A minibinder for a pyridoxamine 5'-phosphate oxidase domain protein

A loop tyrosine, with a proline on one side and an isoleucine on the other, is the landmark of this site. It belongs to the pyridoxamine 5'-phosphate oxidase N-terminal domain-containing protein of a Syntrophomonadaceae bacterium. Every structure and binding effect described here is a computed prediction, not a measurement.

Target sequence: MAVLTDEVKKVLQNTDMWVLATADKDGIPNAVPINFVDILSDTQIMLVDNLMNKTRANLEVNQNVAITAWHEHEGYQIKGQAKVETSGTNFEAAVAMVKKEKPYIDPKGVVIVDITAIYITTPGPDNGKQL

Starting binder, 87 residues: QAQRLSEENRNPEAYEYYREFQDLLFLAGQSDGDEEDVRIYLRNYLKWLQSLPDGSEEEREAAKVIIEIIKEELSRNPDDFRFRFSR

Co-folded model of the target and the binder:
């Protein structure tokens, strides 16, 4: 099971926008930028559903996701299994986080991702290596 | 928050209004949300912006410009709805 190291967390925390990739049952991809995101633990991250449509439909039939994030020239690709929550403590925390920053937004749900793999996308000799 | 302000070392209050609106349009224009979700988002932003206390002249002018843009976009037919600012 892959875990977030401090180096990966630093990159994730220095950018507020992660790209979330999903696919339908036939593998047709969708990728969207998500600007309300957080690290829940060494093995879980969350992305808030404010304006998801095709992404939300994909997650109903295909829980495989990829996330890419970078800051300056350092980057990572995270793969995982996702589920959408529309109630409960994770959802309430997501609502609170969003309302603190932008009180005019009403989140529709939250995507919880269990991390299964992390790859280096930073240019250089380690590019493509799995952590 | 503090990191964000250090990156925007200009007229932060008025500039932040325009930056917030540009971020809103960018995400709404590139998101995979449906049109009604985007309209709700714009209406809520409009109400919030109109509820803010009076600020500096620059802040009032920025808010006025943004309010007019949103009102114009919301007045369009659903089939014609588009974000002009992001284009």
């Amino acid at each position: 099971m892959a875990v977030l190291t401090d180096e990966v967390k630093k990159v994730l925390q220095n950018t507020d926008m992660w790209v979330l990739a999903t696919a339908d049952k036939d593998g047709i991809p969708n990728a969207v930028p998500i600007n309300f995101v957080d690290i829940l633990s060494d093995t879980q991250i969350m992305l808030v559903d404010n304006l998801m449509n095709k992404t939300r439909a994909n997650l109903e039939v295909n829980q495989n996701v990829a996330i890419t994030a970078w800051h300056e020239h350092e980057g990572y690709q995270i793969k995982g299994q996702a589920k959408v929550e529309t109630s409960g403590t994770n959802f309430e925390a997501a609502v609170a986080m969003v309302k603190k920053e932008k009180p005019y937004i009403d989140p529709k749900g939250v995507v919880i991702v269990d991390i299964t793999a992390i790859y280096i996308t930073t240019p250089g000799p380690d590019n493509g290596k799995q952590l | 928050q503090a990191q964000r302000l250090s990156e925007e070392n200009r007229n932060p209050e008025a500039y932040e209004y325009y930056r917030e609106f540009q971020d809103l349009l960018f995400l709404a224009g590139q998101s995979d949300g449906d049109e009604e979700d985007v309209r709700i988002y714009l209406r809520n932003y409009l109400k919030w912006l109109q509820s803010l206390p009076d600020g500096s002249e620059e802040e009032r002018e920025a808010a006025k410009v943004i309010i007019e843009i949103i009102k114009e976009e919301l007045s369009r037919n659903p089939d014609d709805f588009r974000f002009r600012f992001s284009r």

All mutations are in the binder. Each mutant is made from the running best, initially the starting binder, and compared with it.

1. What happens on changing glutamate 20 to tyrosine and aspartate 37 to tyrosine? The mutant ranks worse. Glu20, in helix 2, had a salt bridge to target Lys102 and a hydrogen bond to target Tyr104, while Asp37, in helix 3, paired with target Lys108. Losing both charges may be the cause, but the new complex is too uncertain to inspect.

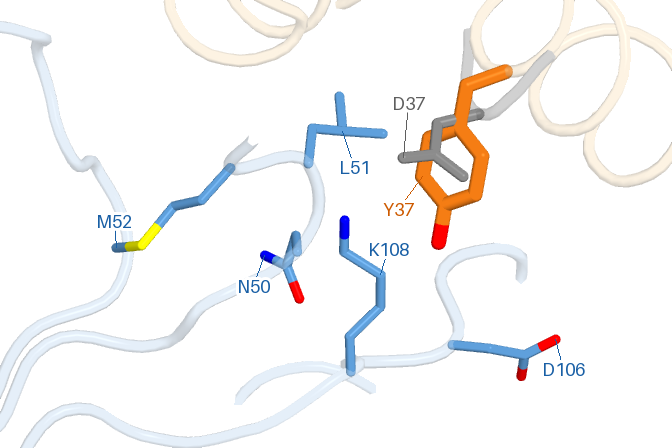
Aspartate 37 to tyrosine near target Leu51, Asp106 and Lys108, with the old side chain gray, the new one orange and target residues blue. Each close-up shows one of several predicted models, with close polar atoms joined by dashes; the discussion ignores those that don't recur across predictions.

2. How do glutamate 20 to leucine and aspartate 32 to serine fare? Predicted affinity is lower, and no reliable binding arrangement emerges. Leucine cannot pair with target Lys102. Serine probably reproduces little of the hydrogen bonding from the binder's loop residue Asp32 to target Asn30, Asn53, Lys54 and Thr55. Either loss could be responsible.

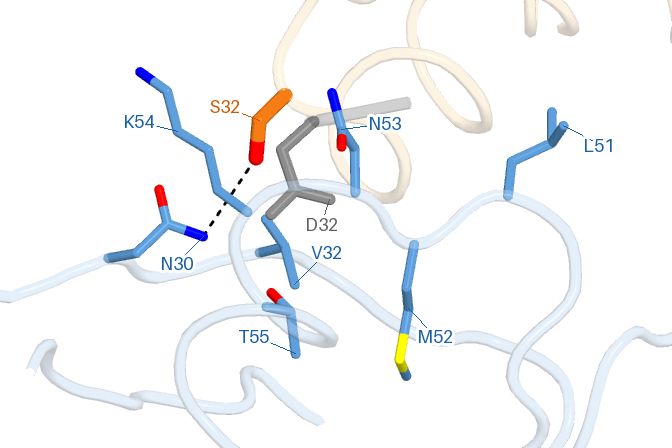
Aspartate 32 to serine among target Asn30, Val32, Asn53, Lys54 and Thr55.

3. What comes of glutamine 1 to phenylalanine and glutamine 3 to isoleucine? Predicted affinity is about the same. Neither N-terminal position keeps a contact with the target before or after, although binder Leu24 now rests against target Tyr104. The starting binder remains the running best.

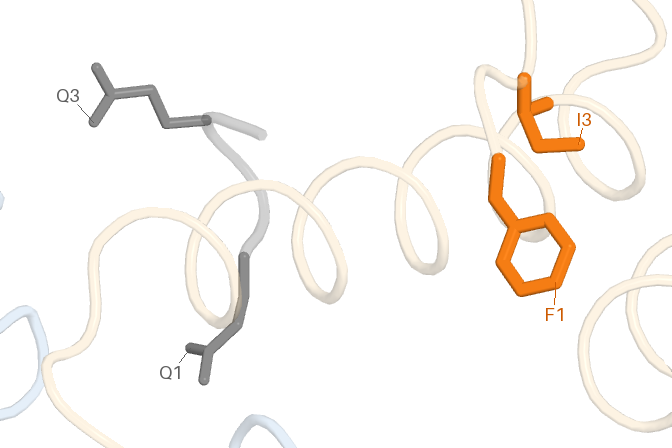
Glutamine 1 to phenylalanine and glutamine 3 to isoleucine, with the old binder overlaid on the new pose and no target residue nearby.

4. What does serine 31 to glutamine do? It is predicted to boost binding. Ser31, in helix 2, lay against target Leu51. The longer glutamine hydrogen-bonds to target Asn35 and the backbone of target Pro33, which plausibly explains the gain. Next door, binder Asp32 loses some hydrogen bonds but gains a salt bridge to target Lys54. This mutant becomes the running best.

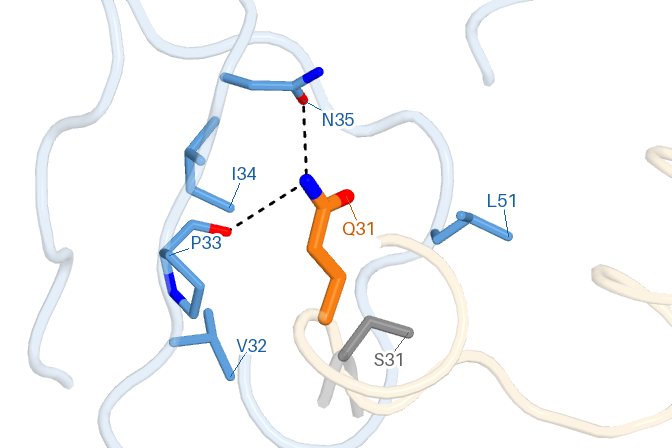
Serine 31 to glutamine beside target Pro33, Ile34, Asn35 and Leu51.

5. How does phenylalanine 26 to histidine compare? The modelled interaction gets weaker. Phe26, in helix 2, met target Met17 in the starting binder but has no lasting contact in the running best, and histidine has none either. Binder Gln31 loses its bond to the target Pro33 backbone, so the effect may be indirect.

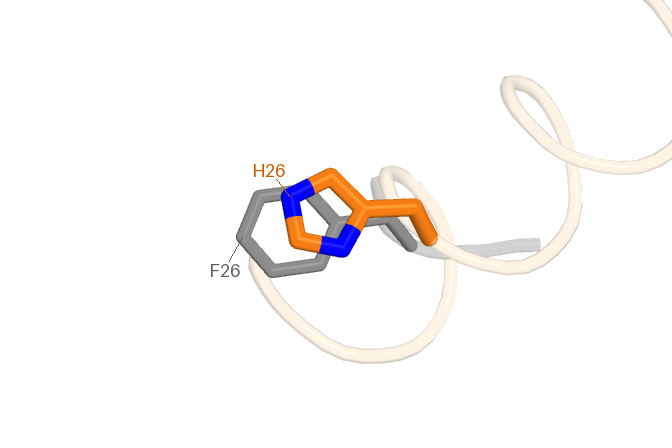
Phenylalanine 26 to histidine, with no target residue close enough to show.

6. What follows from leucine 24 to glutamate and glutamine 30 to tryptophan, both in helix 2? The result is a predicted loss. Glu24 keeps leucine's contact with target Tyr104, adding a hydrogen bond to it and a salt bridge to target Lys102. However, Trp30 gives up glutamine's contact with target Pro33, and binder Gln31 loses its bond to target Asn35. These losses may outweigh the additions.

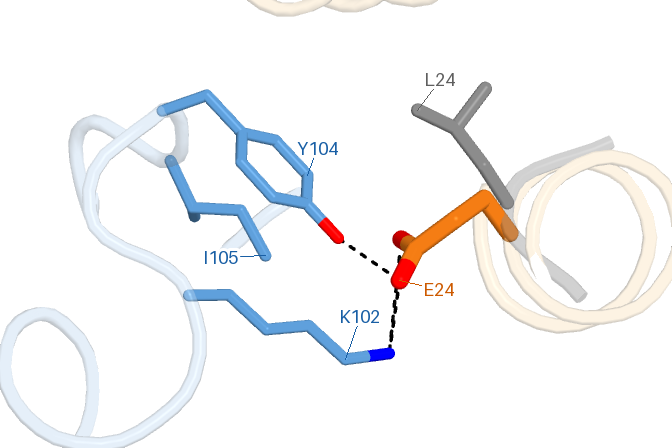
Leucine 24 to glutamate beside target Lys102, Tyr104 and Ile105.

7. What is the effect of aspartate 32 to glutamate with isoleucine 66 to valine? Predicted affinity is higher. Glu32 keeps the salt bridge to target Lys54 and the backbone hydrogen bond to target Asn53. One carbon longer, it also hydrogen-bonds to target Asn30 and touches target Val32. Position 66, in helix 4, stays off the interface, so Glu32 is the likelier contributor, though it is not tested alone. Both mutations enter the running best.

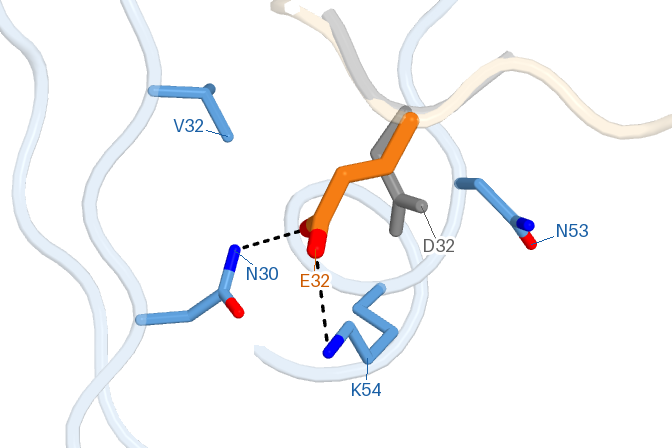
Aspartate 32 to glutamate with target Asn30, Val32, Asn53 and Lys54.

8. Where do leucine 24 to glutamine and glutamine 31 to valine lead? The mutant ranks far worse. Gln24 leaves target Tyr104 and only grazes target Lys102 and Ile105. Val31 still meets target Leu51, but loses target Ile34 and has no polar group to bond with target Pro33 or Asn35. Binder Glu32 also loses its salt bridge. The damage could come from either position.

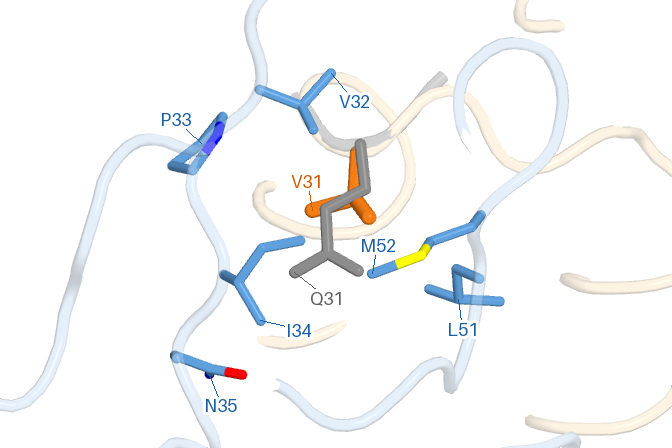
Glutamine 31 to valine near target Pro33, Ile34, Asn35 and Leu51.

9. Does tyrosine 45 to phenylalanine make a difference? The modelled interaction is essentially unchanged. Either ring, projecting from helix 3, lies against target Tyr104, so the hydroxyl seems dispensable. The running best keeps Tyr45.

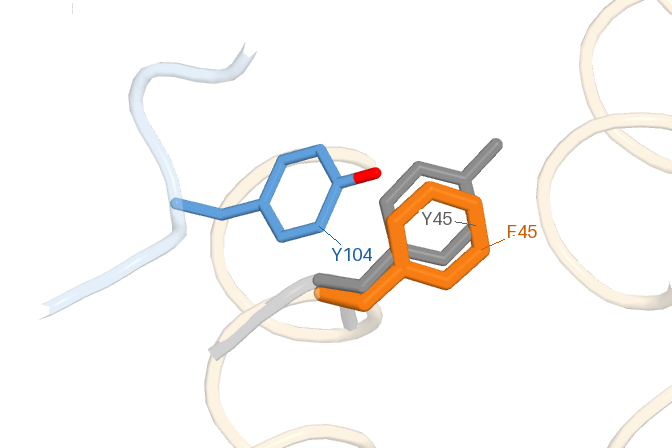
Tyrosine 45 to phenylalanine against target Tyr104.

10. What about glutamate 20 to lysine and tyrosine 45 to tryptophan? There is a large predicted loss. Trp45 maintains the contact with target Tyr104, whereas Lys20 loses all of glutamate's interactions with target Lys102 and Tyr104. Placing a positive charge near a lysine is a plausible cause, although tryptophan's bulk may also contribute.

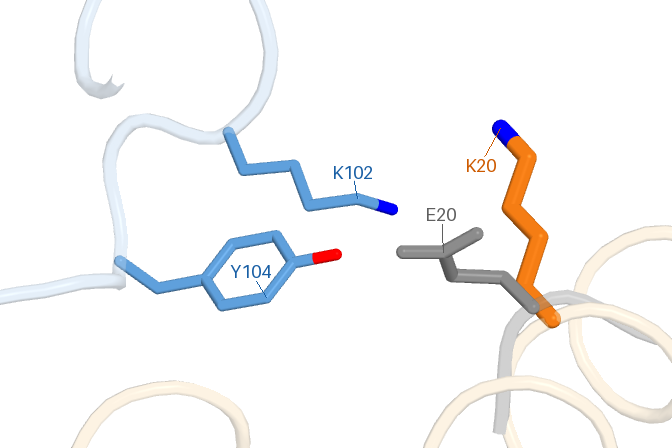
Glutamate 20 to lysine near target Lys102 and Tyr104.

11. How does the binder respond to glutamate 32 to alanine and asparagine 44 to aspartate? Predicted affinity is much lower, and the binder cannot be placed reliably. Alanine lacks the carboxylate that engaged target Asn30 and Lys54. Asn44, in helix 3, donated a hydrogen bond to target Asp106, which another aspartate would be expected to repel.

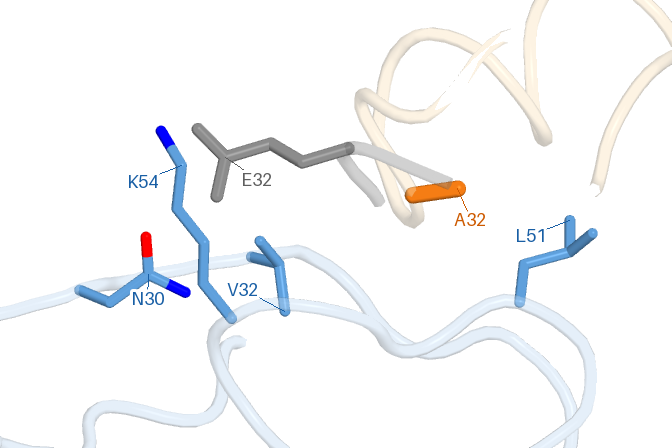
Glutamate 32 to alanine near target Asn30, Val32, Leu51 and Lys54.

12. What does aspartate 34 to arginine bring? It is predicted to diminish binding sharply. Asp34, in the binder's loop, only brushed target Asn53. Arginine lies along target Leu51, Met52 and Asn53 and hydrogen-bonds to the Met52 backbone. Meanwhile, binder Leu27 loses target Asn35, and binder Gln31 loses target Pro33 and Ile34. The new contacts appear to come at the expense of helix 2's fit.

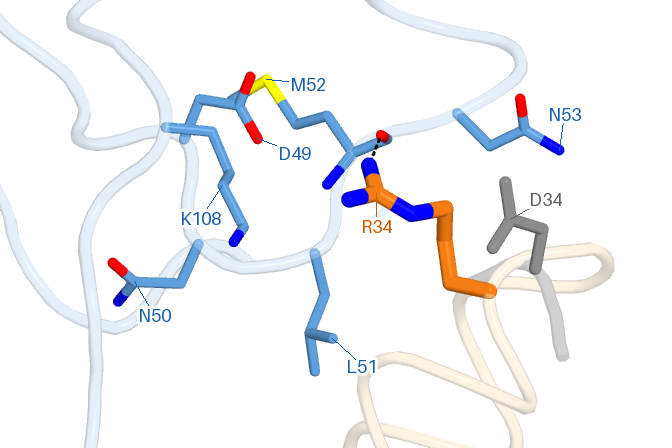
Aspartate 34 to arginine alongside target Leu51, Met52 and Asn53.

13. What results from leucine 24 to proline and glutamine 30 to arginine? The modelled interaction gets much weaker. Pro24 still touches target Tyr104, but Arg30 loses target Pro33, and binder Glu20 loses its salt bridge and its hold on Tyr104. Proline lacks the backbone NH that a helix uses, so it may distort helix 2, though arginine could share the blame.

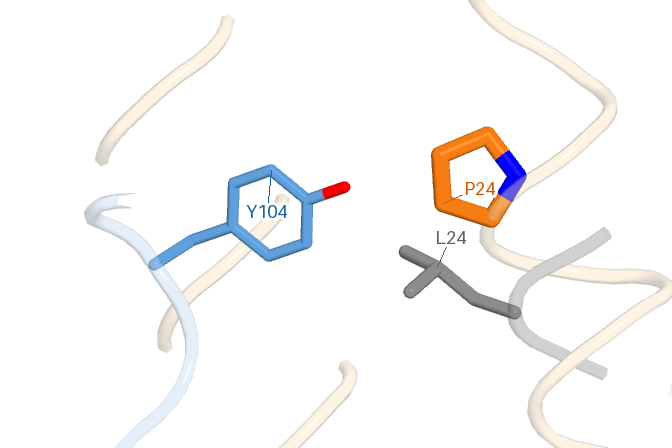
Leucine 24 to proline beside target Tyr104.

14. How do leucine 27 to methionine and tyrosine 41 to leucine turn out? They give a predicted gain. Met27, in helix 2, keeps the contact with target Asn35 and also reaches target Leu51. Leu41, in helix 3, stays against Leu51 but loses target Ile105. Two flexible nonpolar side chains may fit around Leu51 better, though neither can be credited alone. Both join the running best.

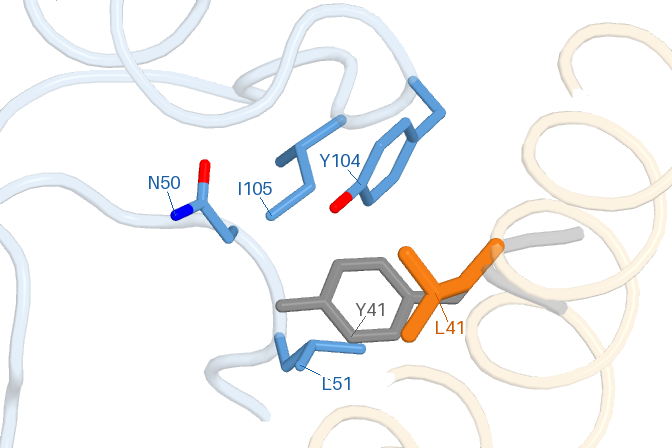
Tyrosine 41 to leucine near target Leu51, Tyr104 and Ile105.

15. Does serine 75 to glutamate alter the ranking? The mutant ranks about level. This helix 4 position has no lasting target contact with either side chain, and the running best retains serine.

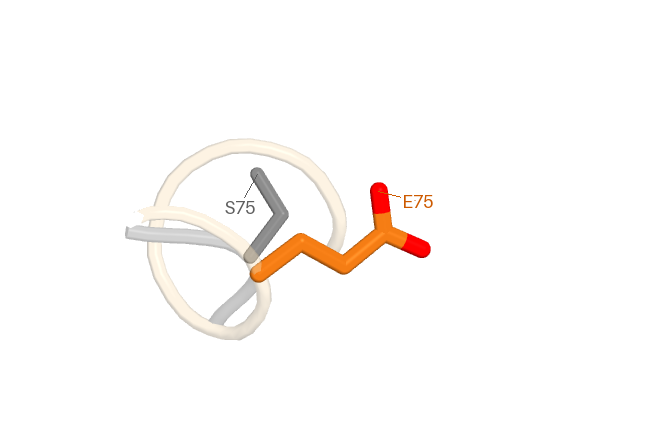
Serine 75 to glutamate, with no target residue in range.

16. What happens with glutamate 20 to lysine and asparagine 44 to aspartate? Predicted affinity is lower. Both new side chains only skim target Tyr104, which the old ones lay against. The salt bridge to target Lys102 and the hydrogen bonds to target Tyr104 and Asp106 disappear. Each mutation brings like charges together, so either could account for the loss.

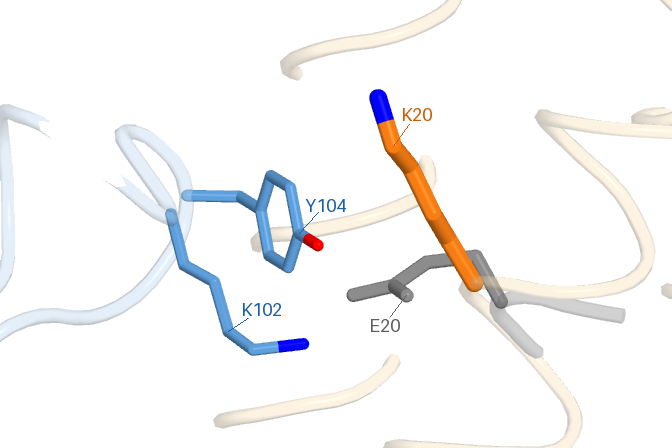
Glutamate 20 to lysine with target Lys102 and Tyr104.

17. What is the outcome of lysine 47 to arginine? Predicted binding holds steady. This helix 3 position keeps its positive charge and engages the target in neither form. The mutation is not carried forward.

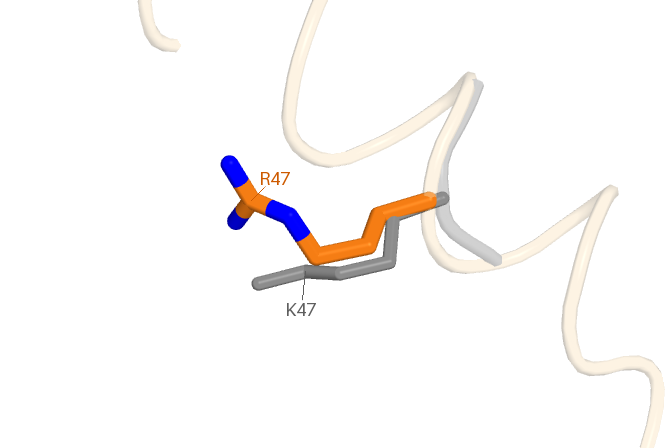
Lysine 47 to arginine, with no target residue near enough to draw.

18. How does glutamine 30 to threonine rank? It ranks about the same. Threonine preserves the contact with target Pro33 that tryptophan and arginine lost, suggesting that a modest side chain suffices. The running best keeps Gln30.

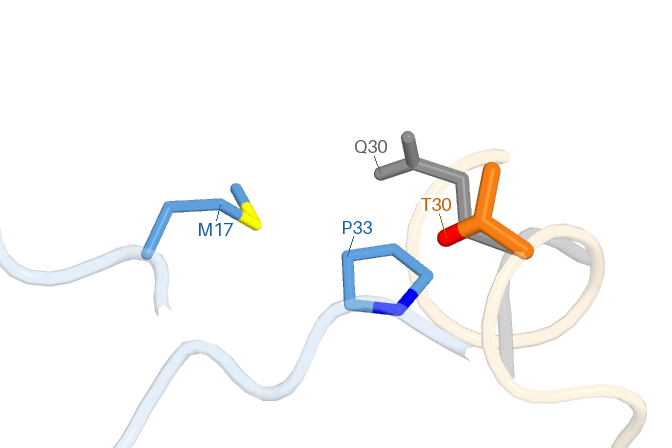
Glutamine 30 to threonine near target Met17 and Pro33.

The overall best is mutant 14, which ranks far better than the starting binder and has a confidently predicted interface. It carries leucine 27 to methionine, serine 31 to glutamine, aspartate 32 to glutamate, tyrosine 41 to leucine and isoleucine 66 to valine.

Final sequence: QAQRLSEENRNPEAYEYYREFQDLLFMAGQQEGDEEDVRILLRNYLKWLQSLPDGSEEEREAAKVVIEIIKEELSRNPDDFRFRFSR

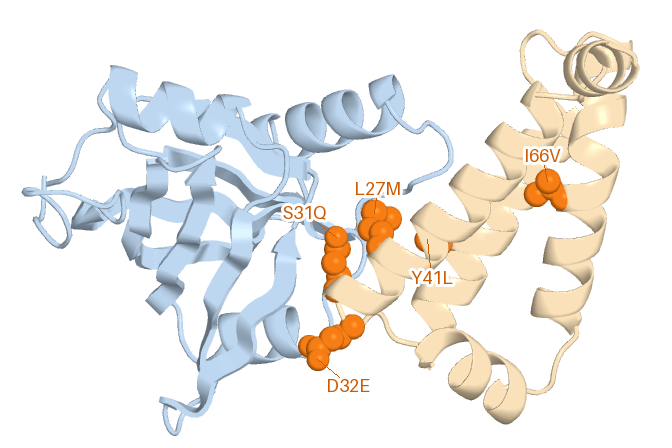
The final complex, with the target pale blue, the binder pale orange and side chains that differ from the start as orange spheres.

The predictions favor two nonpolar patches edged by polar contacts. Target Tyr104 is covered by binder Leu24, Tyr45 and Trp48, with phenylalanine serving equally at 45. Target Leu51 is met by binder Met27, Ala28 and Leu41. Binder position 31 does best with a long amide reaching target Asn35, the only gain traced to a single mutation.

At the edges, the predictions favor acids at binder positions 20, 32 and 37, facing target Lys102, Lys54 and Lys108, and a neutral hydrogen-bond donor at 44, facing target Asp106. This evidence comes from paired mutations, so individual contributions are uncertain.

The predictions argue against removing those acids, placing like charges together, or putting arginine at binder position 34 or histidine at 26. Proline within helix 2 and bulk at position 30 also look unfavorable, though both appear only in double mutants.